# Shaping a nanobody against the toxin HigB-2

A tyrosine on a strand of the bacterial toxin HigB-2 marks the site studied here, a surface that also takes in helices and loops. The binder is a 118-residue nanobody, numbered sequentially rather than by an antibody scheme. All structures and binding outcomes are predictions, with no affinity measurements behind them.

Target: MEFVRFPAFEKSAAGLLSEVDILDLEMHLAVYPHAGDLIPGGRGLRKLRRPAKGRGKRGGARVIYYHVNAQHLILHIVAYAKNEQEDLDRRQLQILAQLVKTEFP

Starting nanobody: EVQLVESGGGLVQAGGSLRLSCAASGSTSNIFDERWYRQAPGKQRELVASIFLGDLTDYVDSVKGRFTISRDNAENTLYLQMNSLKPEDTAVYYCWDRRNNGGSESYWGQGTQVTVSS

Modelled complex:
């Protein structure tokens, strides 16, 4: 299993997920590439909850990723802090899906 | 704490241009989503433009090709360049952002009035 970290992932994960957290996530997805839930309307994007060791909080983080099954490849697209409000909205999901399509048509 | 302050609003003739600024206090390292909204009298507040993840811009159809959202990280300021203004663009304009800190906090500015005369 190979992993690609999109620039959007690296920027959004900064201060939220440590390198140890990301390596642990990658080890988990190497065994269970479909551990994350398919996002309705996400065109194959998956969402996985992970422990977050970001800025002074032990709250959960959400990681959006895509599994390219034919290439044994996982694309880390974005990470964001869990809050009481909704996940990514439909417009944001369409943006991320298009980003995947542009980079991996 | 983050505070957002809009400026650059005013009165302009149709066909004119105006540049709105949204100065933010605090760090830019945790910004997840940034937007301009507007609210005309008697209407609901509506999205105008956004930058998702610092780089992915989007616009509502009514402003595509006329408005440009951008950010200056050195000045910690979000901009909305508005060209070819129409009377229908008359509204109070608000900036908004969401940060990836702790509880994924969001913040609103106080608004700046834009009036486009025919």
């Amino acid at each position: 299993m190979e992993f690609v970290r999109f620039p959007a992932f690296e920027k959004s994960a900064a201060g939220l997920l440590s390198e140890v957290d990301i390596l642990d996530l990658e080890m988990h997805l190497a065994v269970y590439p479909h551990a994350g839930d398919l996002i309705p309307g996400g065109r194959g994007l998956r969402k996985l909850r992970r422990p977050a060791k970001g800025r002074g909080k032990r709250g959960g983080a959400r990681v959006i990723y895509y599994h390219v099954n034919a290439q044994h490849l996982i694309l880390h697209i974005v990470a964001y802090a869990k809050n009481e409000q909704e996940d990514l909205d439909r417009r944001q999901l369409q943006i991320l899906a298009q980003l995947v399509k542009t980079e991996f048509p | 704490e983050v505070q957002l302050v809009e400026s650059g609003g005013g009165l302009v003739q149709a066909g004119g241009s105006l540049r709105l600024s949204c100065a933010a206090s605090g760090s830019t390292s945790n910004i997840f989503d940034e937007r301009w909204y507007r609210q005309a009298p008697g209407k609901q507040r509506e999205l105008v433009a956004s930058i998702f993840l610092g780089d992915l811009t989007d616009y509502v159809d009514s402003v595509k090709g006329r408005f440009t959202i951008s950010r200056d990280n050195a000045e910690n300021t979000l901009y909305l360049q508005m060209n070819s203004l129409k009377p229908e663009d008359t509204a109070v304009y608000y900036c908004w952002d969401r940060r990836n800190n702790g509880g994924s906090e969001s913040y609103w500015g106080q608004g700046t009035q834009v009036t486009v005369s025919s």

Every edit is to the nanobody, and each mutant is built on, and compared with, the best design so far.

## 1. F32V

F32V, in CDR1, ranks far lower. The original phenylalanine rests against the toxin's Val78, Tyr80 and Leu88, whereas the mutant cannot be placed reliably. Valine is also hydrophobic, but is probably too short to fill this patch.

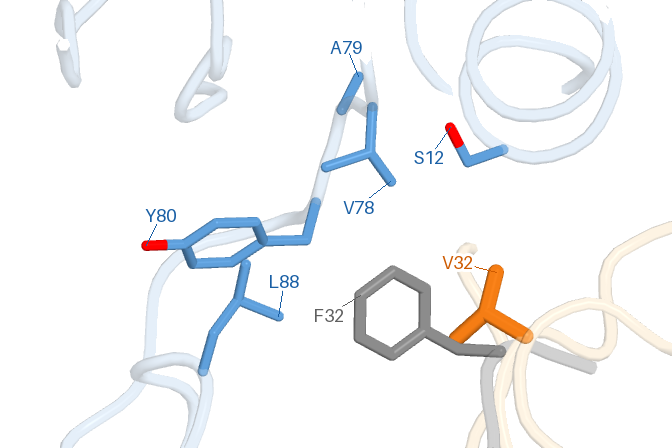
F32V beside the toxin's Val78, Tyr80 and Leu88, with the old side chain gray, the new one orange and target residues blue. In every panel, a dashed line is a polar contact in that particular model; the text counts only contacts that most of the models share.

## 2. G54A

With G54A in CDR2, computed binding goes down. The glycine only grazes the toxin's Lys11, and the mutant's placement is uncertain. So faint a contact explains little; the loop may need glycine's backbone freedom.

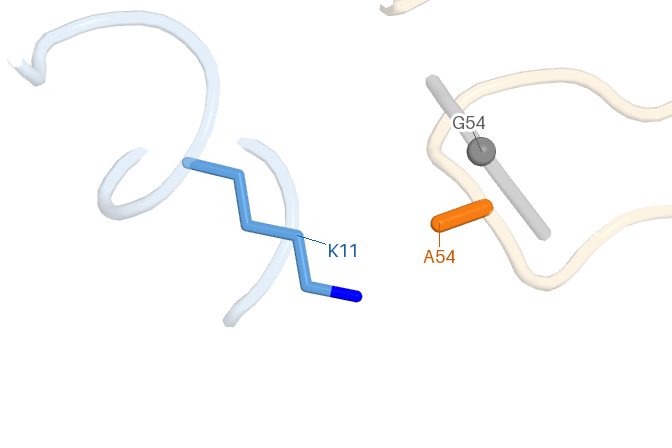
G54A beside the toxin's Lys11.

## 3. L53E

The CDR2 edit L53E is predicted to diminish binding sharply. Leucine lies against the toxin's Ala8 and Val78, and no dependable complex emerges with glutamate. Those nonpolar partners presumably cannot compensate a carboxylate for losing its surrounding water.

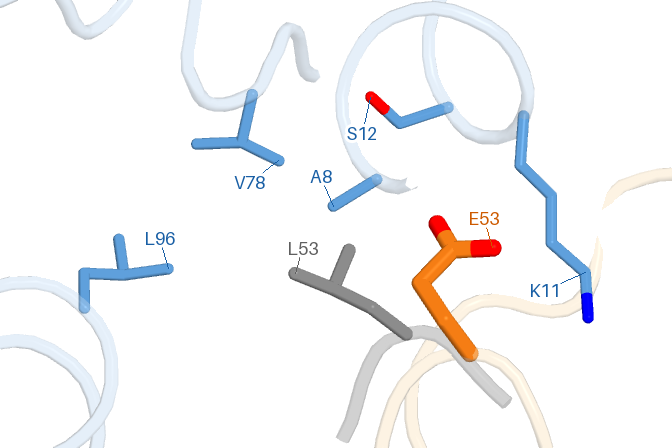
L53E, laid onto the earlier design's pose, near the toxin's Ala8, Lys11 and Val78.

## 4. G103K and S104T

This CDR3 pair underperforms in silico. The nanobody's Gly103 brushes the toxin's Lys82 and Asn83, while its Ser104 leans on Asn83 and hydrogen-bonds to it through the backbone. The mutant's pose is unresolved. Repulsion between lysines or crowding by threonine could be responsible.

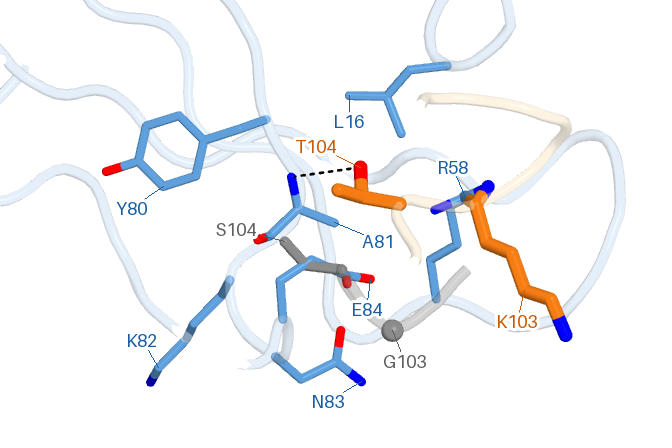
S104T and G103K near the toxin's Ala81, Lys82 and Asn83.

## 5. D33E and D55G

Combining D33E in CDR1 with D55G in CDR2 ranks worse. The nanobody's Asp33 hydrogen-bonds to the toxin's Gln92, while its Asp55 has no lasting partner. Glutamate's extra length may disturb the local fit, but without a trustworthy pose or separate edits, the cause stays open.

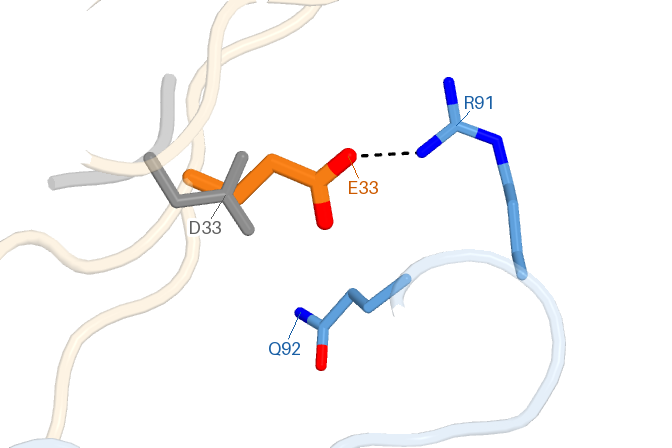
D33E beside the toxin's Arg91 and Gln92.

## 6. L56E

Computed binding goes down steeply with L56E in CDR2. The leucine sits against Ile95 on a toxin helix, and the mutant finds no convincing orientation. As at nanobody position 53, a charge seems a poor replacement for hydrophobic contact.

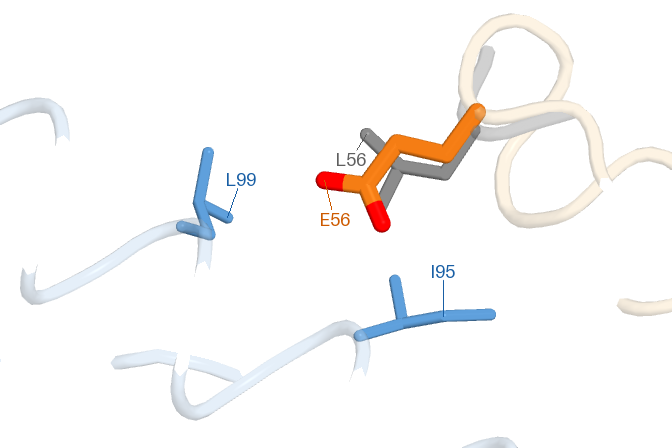
L56E, laid onto the earlier design's pose, near the toxin's Ile95 and Leu99.

## 7. F32Y, D58E and G102Y

These edits, one in each CDR, together rank much worse. Beforehand, the nanobody's Phe32 covers the toxin's Val78, Tyr80 and Leu88, its Asp58 forms a salt bridge with Arg91, and its Gly102 skims Lys57. No reliable pose remains. An added hydroxyl, a longer acid or a bulkier loop could each interfere.

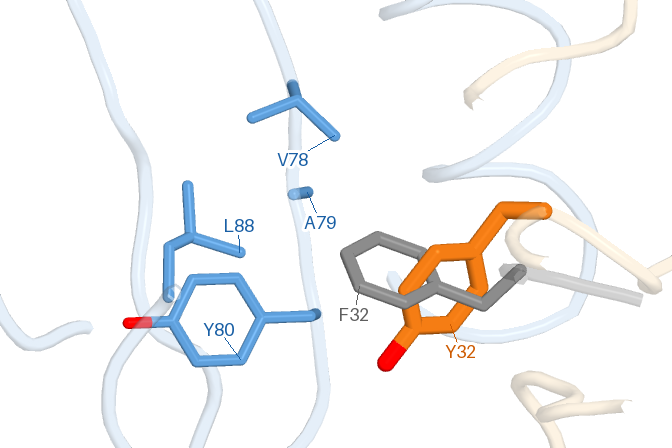
F32Y near the toxin's Val78, Tyr80 and Leu88.

## 8. F32Y, L53I and N100W

This mutant, also spanning all three CDRs, underperforms badly in silico. It cannot be positioned with confidence. Besides altering two hydrophobic contacts, it removes the nanobody's Asn100, which rests on the toxin's Tyr80 and hydrogen-bonds to the backbone of Ser12, Ala79 and Ala81. Tryptophan is unlikely to reproduce that compact network, though the other edits may contribute.

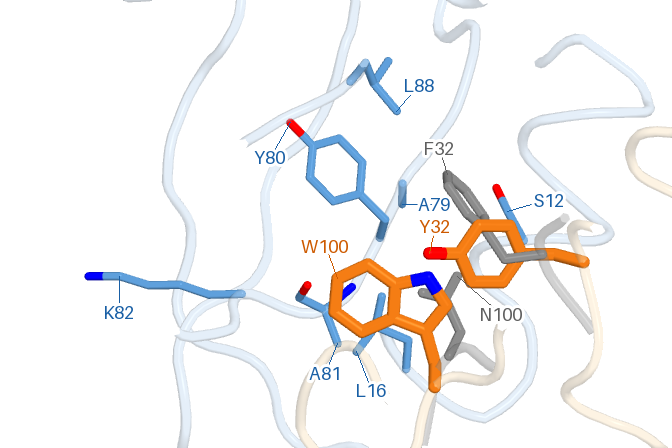
N100W and F32Y, laid onto the earlier design's pose, near the toxin's Ser12, Ala79, Tyr80 and Ala81.

## 9. L56Y, G102E and G103D

L56Y in CDR2, with G102E and G103D in CDR3, is predicted to boost binding. Tyrosine keeps leucine's contact with the toxin's Ile95 and extends to Leu99. The glycines made only glancing contacts; now the nanobody's Glu102 lies against the toxin's Arg55, hydrogen-bonding through its own backbone, and Asp103 grazes the same arginine. Elsewhere, the nanobody's Arg98 gains a salt bridge with the toxin's Glu86, while its Leu53 leaves Val78.

Wider helix coverage and acids near a basic loop are both plausible gains, but cannot be separated. All three edits carry forward.

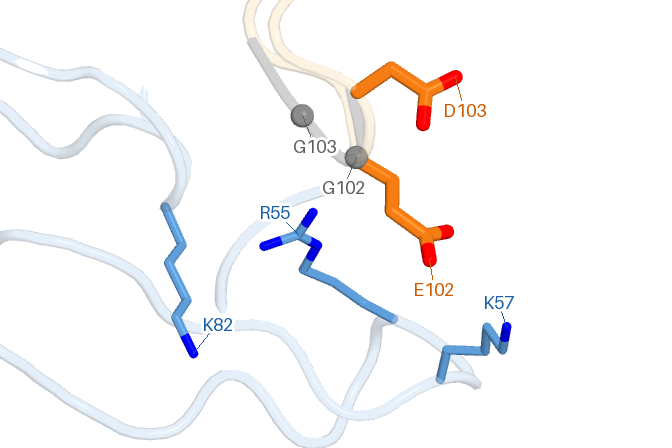
G102E and G103D near the toxin's Arg55, Lys57 and Lys82.

## 10. N100M

Alone, the CDR3 edit N100M ranks far lower. Asparagine's amide can both donate and accept hydrogen bonds, which suits the toxin backbone at Ser12, Ala79 and Ala81. Methionine lacks that group, and the mutant has no credible pose. Hydrophobic bulk beside the toxin's Tyr80 appears to be no substitute.

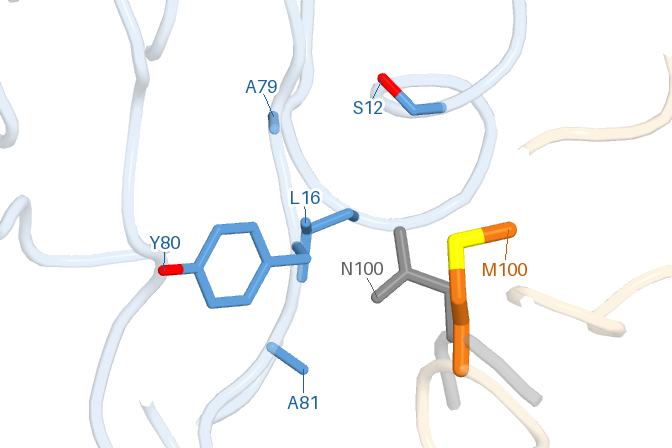
N100M near the toxin's Ser12, Ala79, Tyr80 and Ala81.

## 11. D33E and L53V

Computed binding goes down when D33E in CDR1 accompanies L53V in CDR2. Glutamate keeps the hydrogen bond to the toxin's Gln92 and adds a salt bridge to Arg91. Valine touches the toxin's Lys11 and Ser12, but lacks leucine's Ala8 contact and backbone hydrogen bond to Lys11. The bridge from the nanobody's Arg98 to the toxin's Glu86 also disappears, so the losses may outweigh the new ion pair.

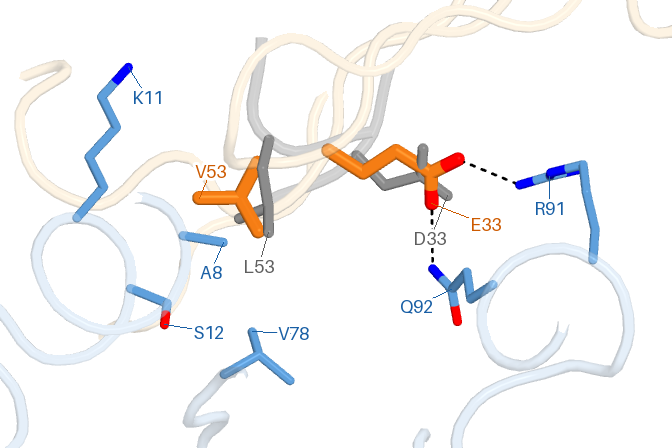
L53V and D33E near the toxin's Ala8, Lys11, Ser12, Arg91 and Gln92.

## 12. R35Y, F52L and D58S

R35Y in CDR1, joined by F52L and D58S in CDR2, is predicted to diminish binding greatly. The edits remove the charges that pair nanobody Arg35 with toxin Asp89 and nanobody Asp58 with toxin Arg91. They also take away the ring lying on the toxin's Gln92, Ile95 and Leu96. The resulting placement is unreliable, and no single loss can be blamed.

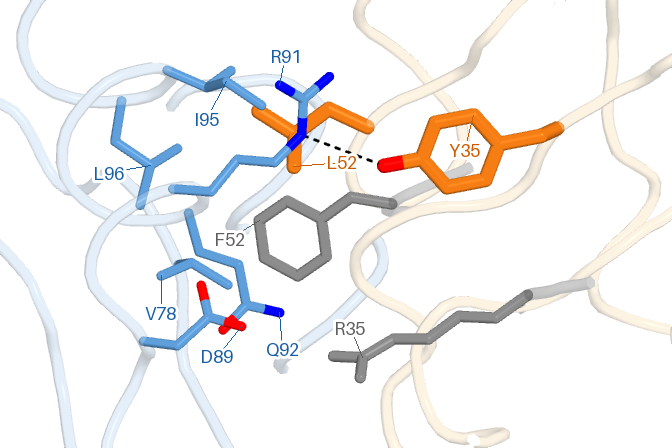
F52L and R35Y near the toxin's Asp89, Arg91, Gln92, Ile95 and Leu96.

## 13. L53V

By itself, L53V in CDR2 ranks about the same and is not kept. Valine only brushes the toxin's Ala8, Lys11, Ser12 and Val78, but the nanobody's Phe52 picks up the toxin's Leu88, perhaps compensating. This tolerance points to D33E, alone or in combination, as the liability in mutant 11.

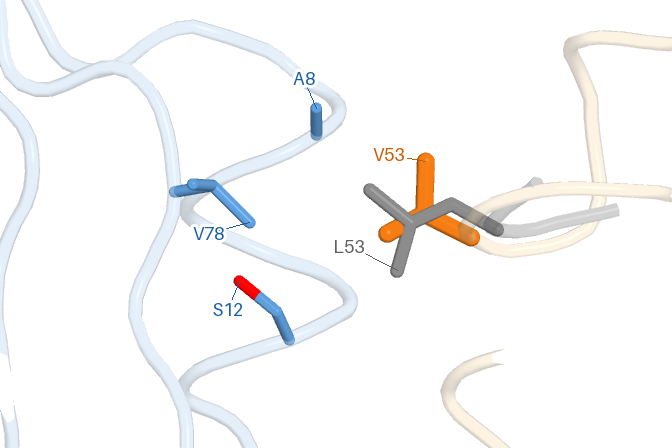
L53V near the toxin's Ala8, Ser12 and Val78.

## 14. F32Y and L53F

Pairing F32Y in CDR1 with L53F in CDR2 ranks much lower. The edits enlarge side chains facing the toxin's Val78, Tyr80 and Leu88 on one hand, and Ala8 and Ser12 on the other, and leave no secure pose. Every mutant carrying Tyr32 has fared poorly, suggesting that its hydroxyl is unwelcome, although it never appears alone.

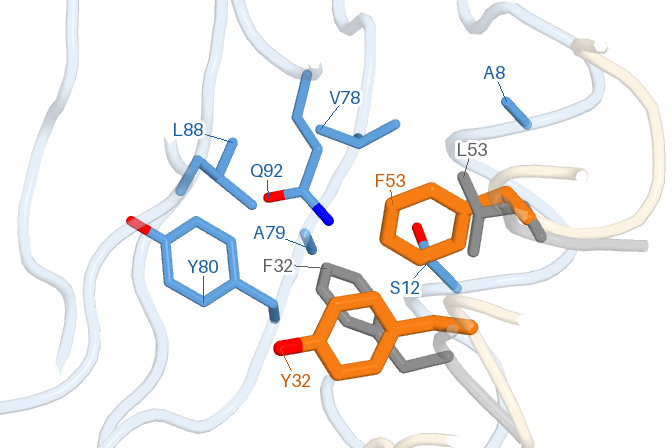
L53F and F32Y near the toxin's Ala8, Ser12, Val78, Tyr80 and Leu88.

## 15. E102D and S106T

These CDR3 edits leave computed binding essentially unchanged and are not retained. Aspartate gives up glutamate's packing against the toxin's Arg55 but preserves the backbone hydrogen bond, which may be why the shorter acid suffices. Nanobody position 106 has no persistent contact with either side chain.

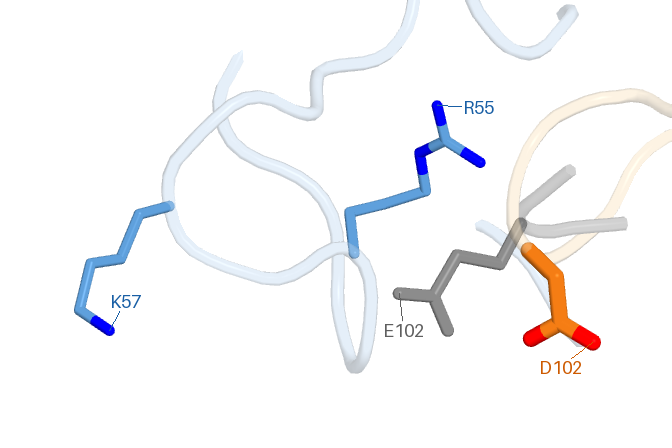
E102D near the toxin's Arg55 and Lys57.

## 16. F32L and R98Q

The mutant with F32L in CDR1 and R98Q in CDR3 outperforms the best design so far in silico. Leucine touches the toxin's Val78, Tyr80 and Leu88 more lightly than phenylalanine does. Glutamine trades the salt bridge with the toxin's Glu86 for a hydrogen bond to Gln92. The nanobody's Asn30 also gains a hydrogen bond to the backbone of toxin Ala14, and its Phe52 reaches Val78.

The smaller side chains may let their neighbours settle closer, with leucine retaining reach that valine lacks. Neither edit is isolated, and both carry forward.

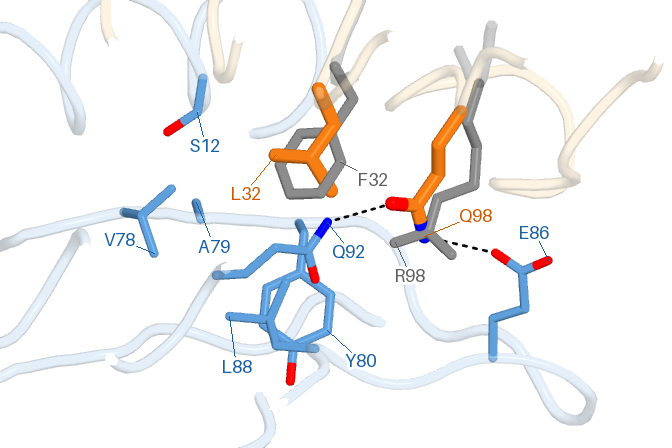
F32L and R98Q near the toxin's Val78, Tyr80, Glu86, Leu88 and Gln92.

## 17. S104G

With S104G in CDR3, computed binding goes up, and the edit is kept. In the preceding design, serine hydrogen-bonds to the backbone of the toxin's Ala81 and rests on Asn83; glycine merely skims both. The contacts do not explain the gain, though a more flexible loop might sit with less strain.

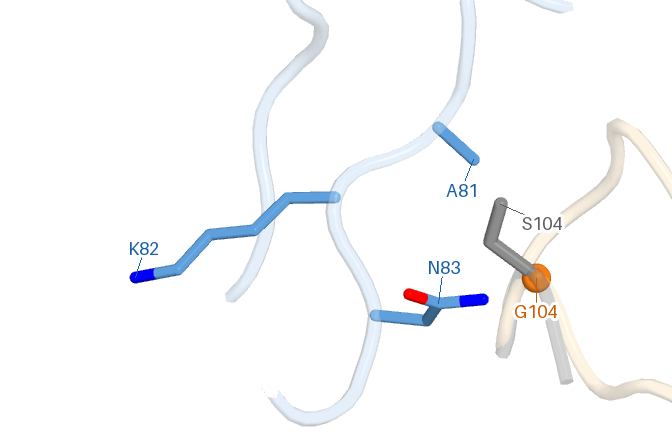
S104G near the toxin's Ala81, Lys82 and Asn83.

## 18. D33E, F52L and Q98R

This mutant, with one edit per CDR, ranks far worse. Glutamate holds the toxin's Gln92 and again bridges to Arg91, but the nanobody's Arg35 now lies near that like-charged arginine. Where phenylalanine spans the toxin's Val78, Gln92, Ile95 and Leu96, leucine only grazes the last two. The restored arginine bonds to the toxin's Ala81 backbone instead of Gln92, and nanobody Leu53 loses its backbone bond to toxin Lys11. Thinner packing and charge repulsion probably both contribute.

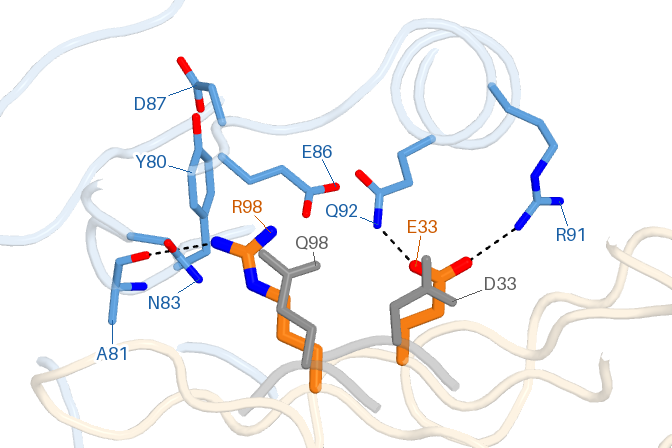
Q98R and D33E near the toxin's Ala81, Glu86, Arg91 and Gln92.

## 19. L53V and Q98R

L53V in CDR2 with Q98R in CDR3 underperforms in silico. Valine retains the toxin's Ala8 but loses Ser12 and the backbone bond to Lys11. Arginine swaps the hydrogen bond with the toxin's Gln92 for the Glu86 salt bridge, and the nanobody's Phe52 shifts from toxin Val78 to Leu88. Since L53V is neutral in an earlier background, arginine is the likelier cause.

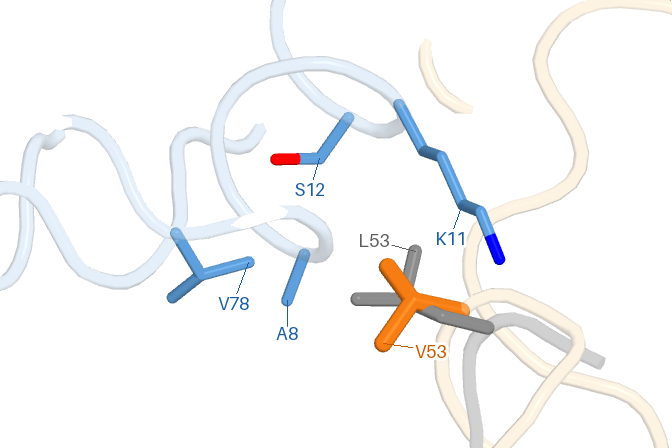
L53V near the toxin's Ala8, Lys11, Ser12 and Val78.

## The final design and what HigB-2 favors

Mutant 17 is the best overall, carrying F32L, L56Y, R98Q, G102E, G103D and S104G. It ranks far higher than the start, although its predicted interface is only moderately confident.

Final nanobody: EVQLVESGGGLVQAGGSLRLSCAASGSTSNILDERWYRQAPGKQRELVASIFLGDYTDYVDSVKGRFTISRDNAENTLYLQMNSLKPEDTAVYYCWDQRNNEDGESYWGQGTQVTVSS

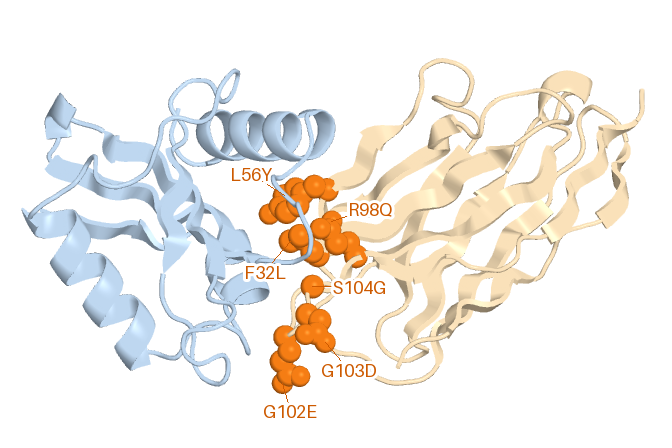
The final complex, with the toxin pale blue, the nanobody pale orange and side chains that differ from the start as orange spheres.

The predictions favor hydrophobic cover for the toxin's strand and helices. The nanobody's Phe52 spans Val78, Gln92, Ile95 and Leu96, its Tyr56 covers Ala8, Ile95 and Leu99, and its Leu32 meets Tyr80. Position 53 accepts leucine or, in one background, valine.

Polar positions appear to need a precise fit, notably the nanobody's Asn100 against the toxin backbone and its Asp33 and Gln98 against the toxin's Gln92. The preferred design pairs nanobody Arg35, Asp55 and Asp58 with toxin Asp89, Lys11 and Arg91, respectively. Either acid serves at nanobody position 102, near the toxin's Arg55, and glycine is favored at 54 and 104.

The clearest nanobody edits to avoid are glutamate at 53 or 56, valine at 32 and methionine at 100. Tyr32, Glu33, Leu52 and a return to Arg98 are also disfavored, though only on evidence from combined edits. An extra salt bridge does not by itself improve predicted binding, and seems a poor trade when the surrounding fit suffers.